Reading a nanobody interface on a bacterial glutaredoxin domain-containing protein

The surface this nanobody covers on its target, a bacterial glutaredoxin domain-containing protein, is largely a helix and the loop after it, offering nonpolar side chains and exposed backbone.

Target sequence: MTQPKQYIIYSTPTCGYCRLLKDWLTEQGVAFENVDVAMDPKRGQEMIQKTGQMGVPVSLITLADNREEIILGFDQRRIAALLGLPR

Starting nanobody: QVQLQESGGGLVQAGGSLRLSCTYSGQTSSIGIIGWFRQAPGKERETVATIIMIGGITQYADAVKGRFTISRDNAKDTVYLEMNSLKPEDTAVYYCASAPPFAPIGEYSNWGQGTQVTVSS

Here is the predicted structure of the unmutated complex.
């Protein structure tokens, strides 16, 4: 498992896949910052500007080599591949 | 609650053009994003184009880039899909749908009834 330099999750409290993603990352020992875009309009706008998406969850991941990866939704397979996690 | 109604479908020759309209009403301030979707017989429904209502950011499926344009007229509470260089593969029922800001990705809560587009070769 490779810890990212930064893992930001844009989410809302009522989003089921957002909760599933956060629970899964916690189980895997991956540290992340949760951003509630319903309560933080500036960070919600940041998400839209960086990704062109208005839906959640969105993961903004800064890897150890400083590459930024944007993952839309709870794409467990792709996140696991990026971070070297088991299924 | 949000209501959506599509119009503008029809029969067109390959290479032709159509403009679809999606008129929205009700609690329209709750709309964050509107999308056009299509479903051909025997196929899964697919995203065609989306527009974020604040700021007008658009996205397109690869199959329609350069041929289709999504746009909005705030004065008429209408989102358009301009379809040019139509191909028989574009034949489908076209739907518009809306979601509130920051809804779960892929979850659209209000759907129109659909309008048929048929492209003859």

Numbering is sequential along each chain, not by an antibody scheme. Every structure and every effect on binding here is a computational prediction, not a measurement. Each trial mutates the reference, the best design so far, beginning with the starting nanobody.

Q: Is Gly32Arg + Ile105Tyr favourable for binding the target?

A: No, it is predicted to be very unfavourable. In the reference, CDR1's Gly32 grazes target Met54, while CDR3's Ile105 rests against target Gly55, Val56 and Leu72. Both replacements add bulk, but the variant has no reliable placement, and neither can be blamed alone.

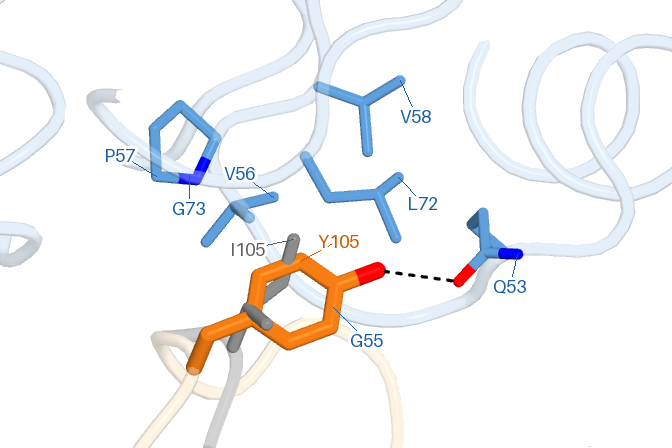
Ile105Tyr, with the old side chain gray and the new orange, beside target Gly55, Val56 and Leu72 in blue. These views use one predicted model apiece and draw its polar contacts as dashes; the text counts only contacts that most of the models share.

Q: Would Gln59Pro + Pro104Ser + Ile105Pro make the complex more or less stable?

A: Far less stable, as modelled, with no dependable binding geometry. Gln59 normally hydrogen-bonds to target Gly52 and Gln53, Pro104 touches target Cys15, and Ile105 pairs its backbone with target Val56. Proline lacks an amide hydrogen and may disrupt these hydrogen bonds.

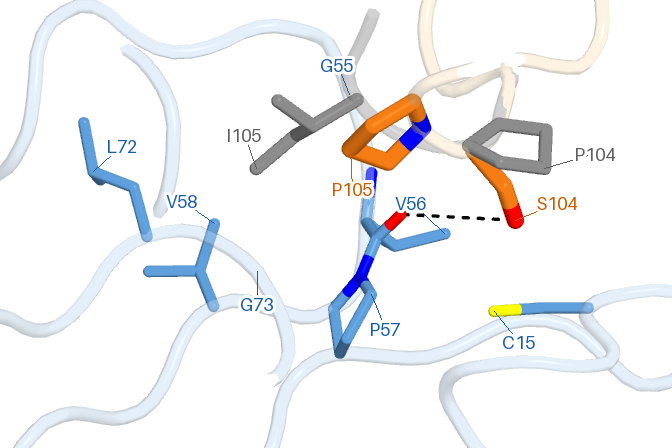
Ile105Pro + Pro104Ser with target Cys15, Val56 and Leu72.

Q: Does Gly32Ser + Ala103Leu improve affinity?

A: No, predicted affinity drops sharply. Gly32 lies by target Met54, and Ala103 bonds to target Val56 through its backbone. Larger residues might disturb the binder's loops, though the variant's position is too uncertain to tell.

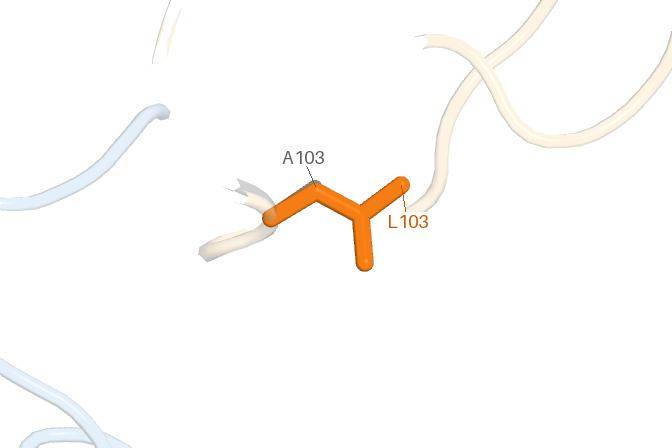
Ala103Leu, with no target residue near enough to draw.

Q: How does Gly32Phe + Ile57Phe + Phe102Leu compare with the reference?

A: It is predicted to underperform badly and cannot be placed confidently. Gly32 and Ile57 only skim the target, but Phe102 nestles among target Val37, Gly44, Met47, Ile48 and Met54. Leucine may fill that nonpolar hollow less well than a ring.

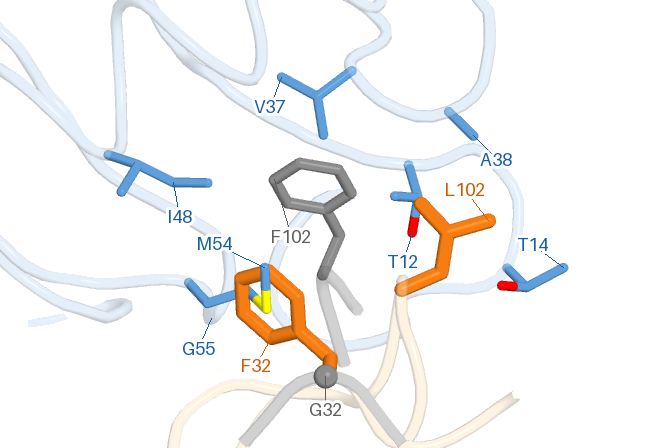
Phe102Leu + Gly32Phe, overlaid on the reference, with target Val37, Ile48 and Met54.

Q: Is Ile52Asp + Ile57Arg a favourable change?

A: No, the prediction is strongly unfavourable, with no trustworthy bound arrangement. CDR2's Ile52 normally leans on target Gln53 and Met54, with Ile57 near target Ile48. Burying aspartate's charge beside methionine could be costly.

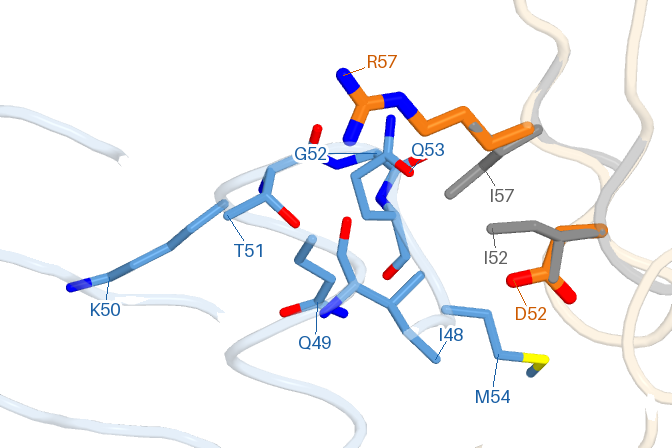
Ile52Asp + Ile57Arg, overlaid on the reference, with target Ile48, Gln53 and Met54.

Q: With Ile52Leu + Pro101Leu, would the complex be more or less stable?

A: Much less stable by prediction, and its geometry is unresolved. Both original residues press against target Met54. The replacements remain nonpolar, suggesting that side-chain shape or proline's rigidity matters.

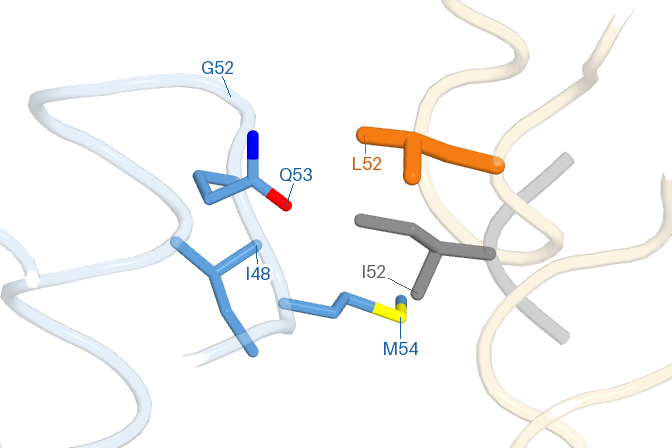
Ile52Leu with target Ile48, Gln53 and Met54.

Q: Does affinity improve with Ile33Val + Ile52Arg + Phe102Ser?

A: No, computed affinity falls steeply, and no clear binding mode emerges. Ile33 only brushes target Met54, whereas Ile52 and Phe102 sit against it. A charged residue and a small polar one plausibly dismantle that hydrophobic cluster.

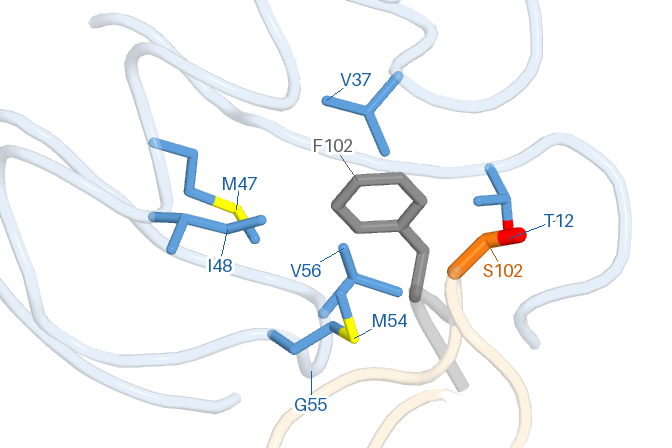
Phe102Ser, overlaid on the reference, with target Val37, Met47 and Met54.

Q: How does Pro101Val + Phe102Tyr fare against the reference?

A: It is expected to do far worse, and its placement is uncertain. Valine removes the proline ring from beside target Met54, while tyrosine adds a hydroxyl where Phe102 meets mostly nonpolar groups. Either could be responsible.

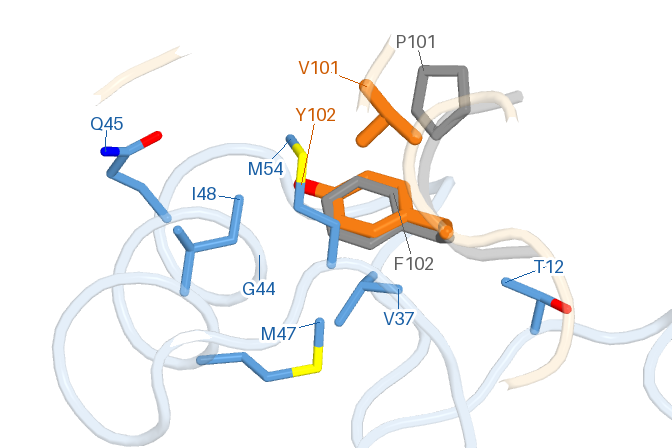
Phe102Tyr + Pro101Val with target Gly44, Met47 and Met54.

Q: Would you call Ile33Arg + Ala103Tyr + Pro104Ala favourable for binding?

A: No, it is modelled as unfavourable. Arg33 stays marginal near target Met54, and Tyr103 keeps the backbone bond to target Val56 without adding packing. Ala104 loses proline's contact with target Cys15, but these contacts do not establish the cause.

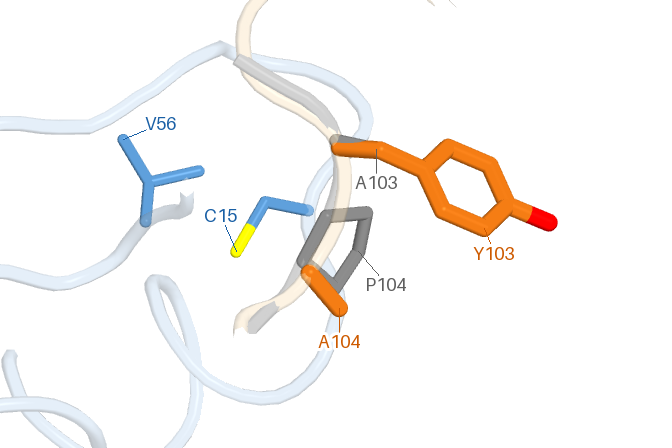
Ala103Tyr + Pro104Ala with target Cys15 and Val56.

Q: If Pro101Leu + Ile105Val goes in, is the complex more or less stable?

A: Far less stable in the prediction, with no convincing fit. Losing Pro101, which rests on target Met54, may loosen CDR3, and valine offers less reach than Ile105 toward target Leu72.

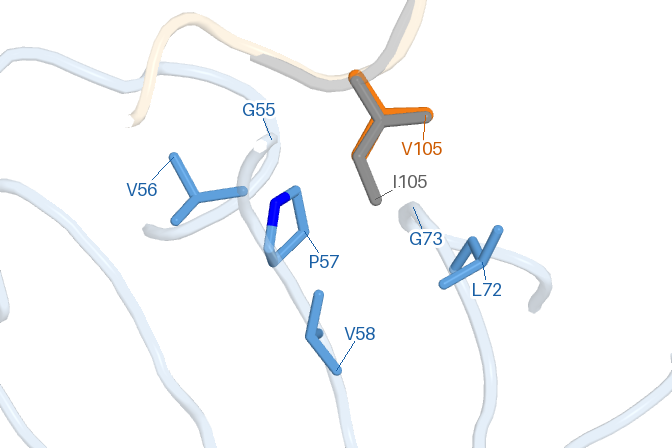
Ile105Val with target Gly55, Val56 and Leu72.

Q: Does Phe102Gln + Pro104Val + Ile105Leu raise affinity?

A: No, predicted affinity drops greatly, and the new contacts cannot be read reliably. The original residues cover the target's hollow, Cys15 and Leu72, respectively. Polar glutamine in the hollow is a reasonable suspect.

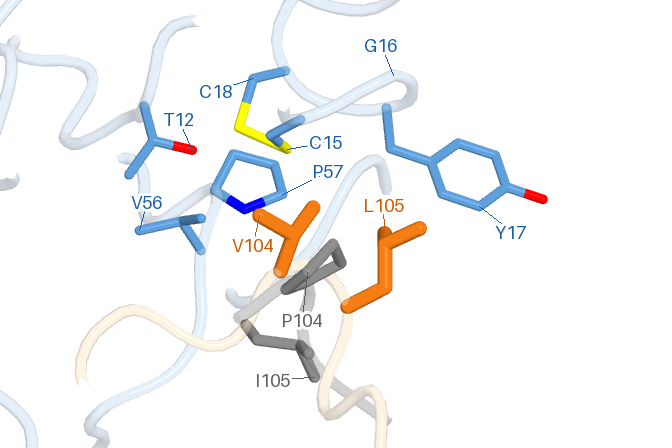
Ile105Leu + Pro104Val, overlaid on the reference, with target Cys15, Tyr17 and Val56.

Q: How does Ile105Tyr + Ser109Asp compare with the reference?

A: It is predicted to outperform it and becomes the reference. Tyr105 keeps the backbone bond to target Val56 and contact with Gly55 and Leu72, trading packing on Val56 for target Gln53 and Gly73. A flat ring may suit this glycine-rich surface. Binder position 109 makes no lasting contact either way.

Elsewhere, binder Thr50 gains a hydrogen bond to target Gln53, and Ile52 reaches target Ile48 and Gly52. Binder Gln59 loses its bond to target Gly52, and Phe102 its packing on target Met54. The first trial also has Ile105Tyr, which points suspicion there at Gly32Arg.

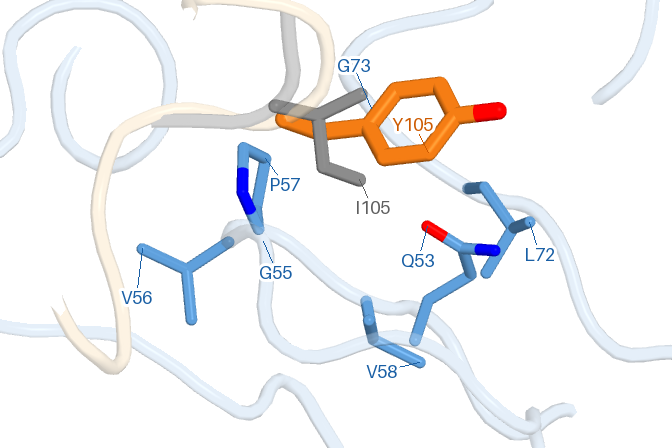
Ile105Tyr with target Gln53, Gly55, Leu72 and Gly73.

Q: Is Ile33Val + Ile57Arg + Pro104Ser favourable for binding?

A: Yes, it is computed to be favourable, and all three carry forward. Compared with Ile57, Arg57 gives up target Ile48 but stays against target Gln49 and Gly52, adding a possibly helpful hydrogen bond to Gln49's backbone. Val33 loses a faint contact, and Ser104 remains peripheral, suggesting that proline is dispensable there. Binder Phe102 regains packing on target Met54, while Thr50 loses its hydrogen bond and Ile52 leaves target Gly52.

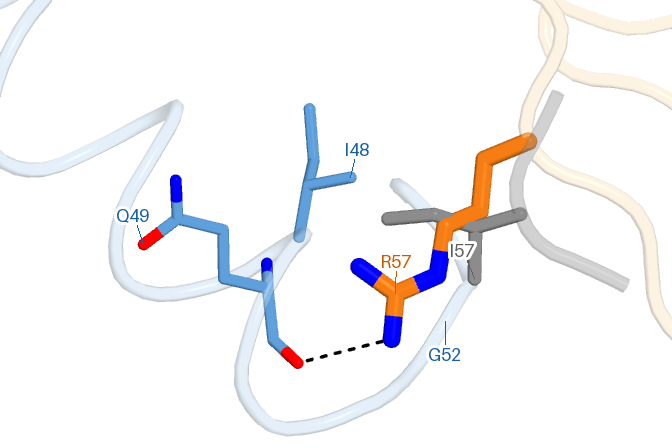
Ile57Arg with target Ile48, Gln49 and Gly52.

Q: Would Arg57Gly + Tyr105Phe leave the complex more or less stable?

A: Much less stable, as modelled. Phe105 retains tyrosine's contacts and adds packing on target Val56 and Val58. Gly57, however, loses target Gln49 and scarcely reaches Gly52, while binder Gln59 loses its bond to target Thr51 and its packing on Gly52. Weakened CDR2 contact seems likelier than the missing hydroxyl to explain this.

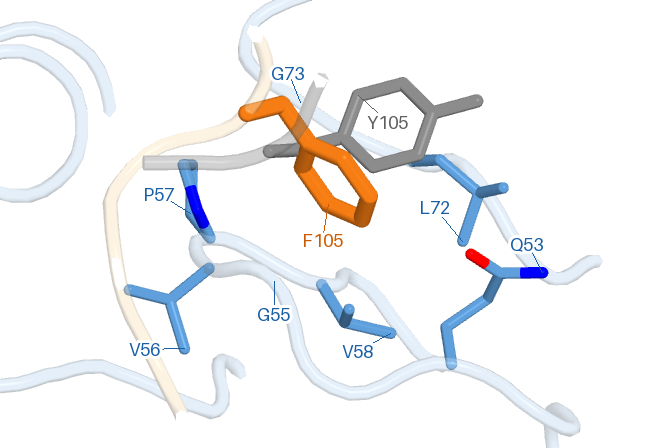
Tyr105Phe with target Val56, Val58 and Leu72.

Q: Does Pro101Leu + Tyr105Ile improve affinity?

A: No, expected affinity falls a long way, with no credible bound position. The pair removes the proline against target Met54 and the aromatic ring spanning target Gln53 and Gly73. Both losses may contribute.

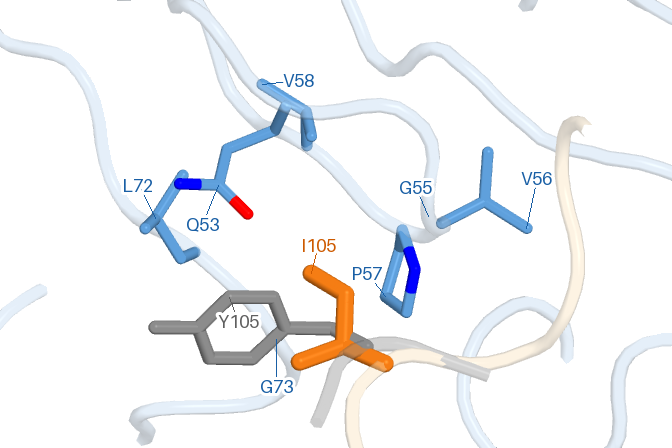
Tyr105Ile with target Gln53, Leu72 and Gly73.

Q: How does Ile52Val + Arg57Gln + Asp109Ser measure up to the reference?

A: It is predicted to do better and becomes the reference. Val52 keeps target Gln53 and Met54 and adds Ile48. Gln57 gives up target Gln49, hydrogen bond included, for Ile48 while keeping Gly52. Ser109 stays out of contact, Val33 now meets target Met54, and Gln59 meets target Gln53. Closer packing may outweigh the lost bond.

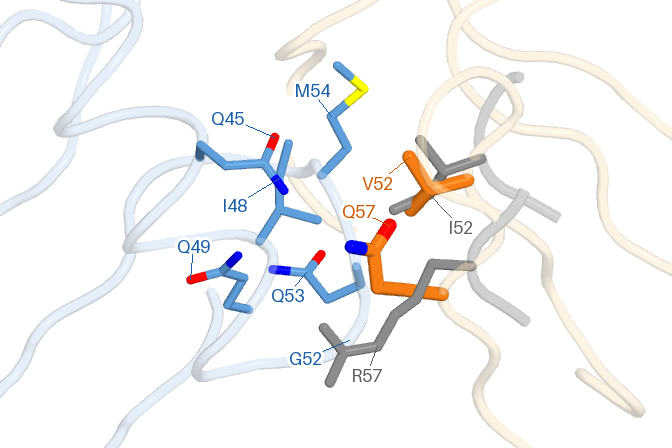
Ile52Val + Arg57Gln with target Ile48, Gly52 and Met54.

Q: Is Gly32Asp + Phe102Gly a favourable change?

A: No, it is modelled as highly unfavourable, without a settled orientation. Aspartate adds charge where Gly32 skims target Met54, and removing Phe102's ring presumably leaves the hollow empty.

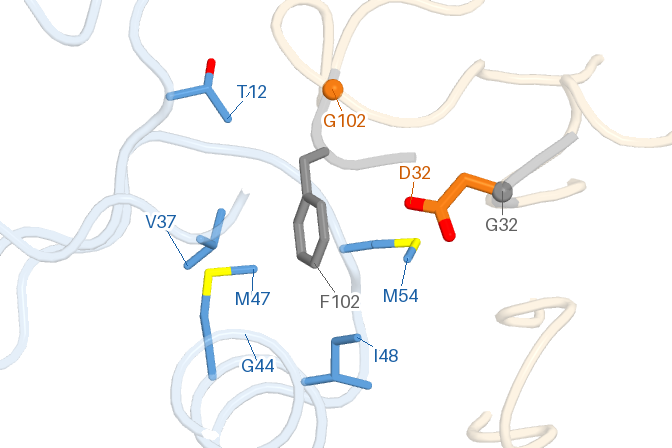
Phe102Gly + Gly32Asp, overlaid on the reference, with target Val37, Met47 and Met54.

Q: With Val52Gly + Gln57Thr + Ala103Ser, is the complex more or less stable?

A: Far less stable by prediction, with no reliable structure to inspect. Shortening Val52 and Gln57 probably sacrifices packing on target Ile48, although serine might also affect Ala103's backbone bond to target Val56.

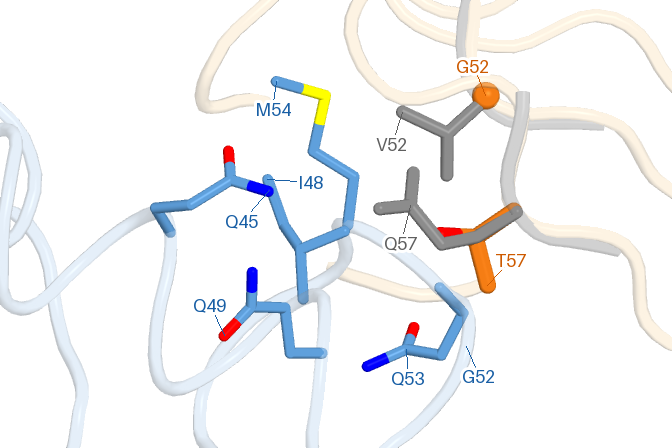
Gln57Thr + Val52Gly, overlaid on the reference, with target Ile48, Gly52 and Gln53.

The best design carries Ile33Val + Ile52Val + Ile57Gln + Pro104Ser + Ile105Tyr. It is predicted to bind far better than the start, with a confidently modelled interface.

Final sequence: QVQLQESGGGLVQAGGSLRLSCTYSGQTSSIGVIGWFRQAPGKERETVATIVMIGGQTQYADAVKGRFTISRDNAKDTVYLEMNSLKPEDTAVYYCASAPPFASYGEYSNWGQGTQVTVSS

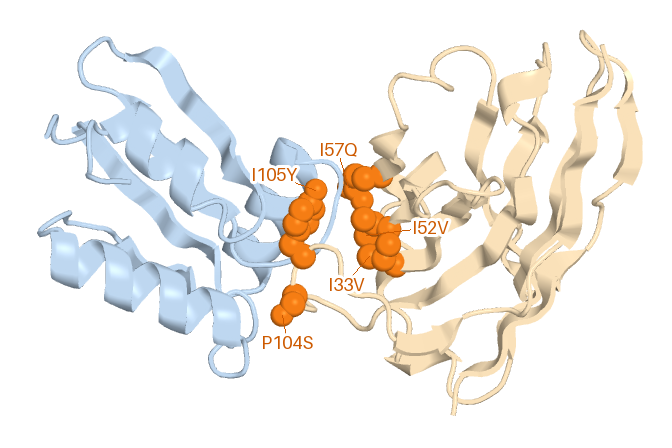
The final complex, target pale blue and binder pale orange, with side chains that differ from the start as orange spheres.

The predictions favour a CDR3 with Phe102 in the target's nonpolar hollow, Pro101 against target Met54, and Tyr105 across target Gly55, Leu72 and Gly73. Backbone hydrogen bonds from binder positions 102, 103 and 105 fasten it to target Met54 and Val56. Support comes from compact nonpolar valines at binder positions 33 and 52, a long polar side chain such as glutamine or arginine at 57, and Gln59 bonding to the backbone of target Thr51. Binder positions 104 and 109 allow some variation.

Because every trial combines mutations, the warnings are inferences. The predictions argue against replacing the binder's Gly32, Pro101, Phe102 or Ala103, putting a charge at its position 52, or stripping the side chain from its position 52 or 57.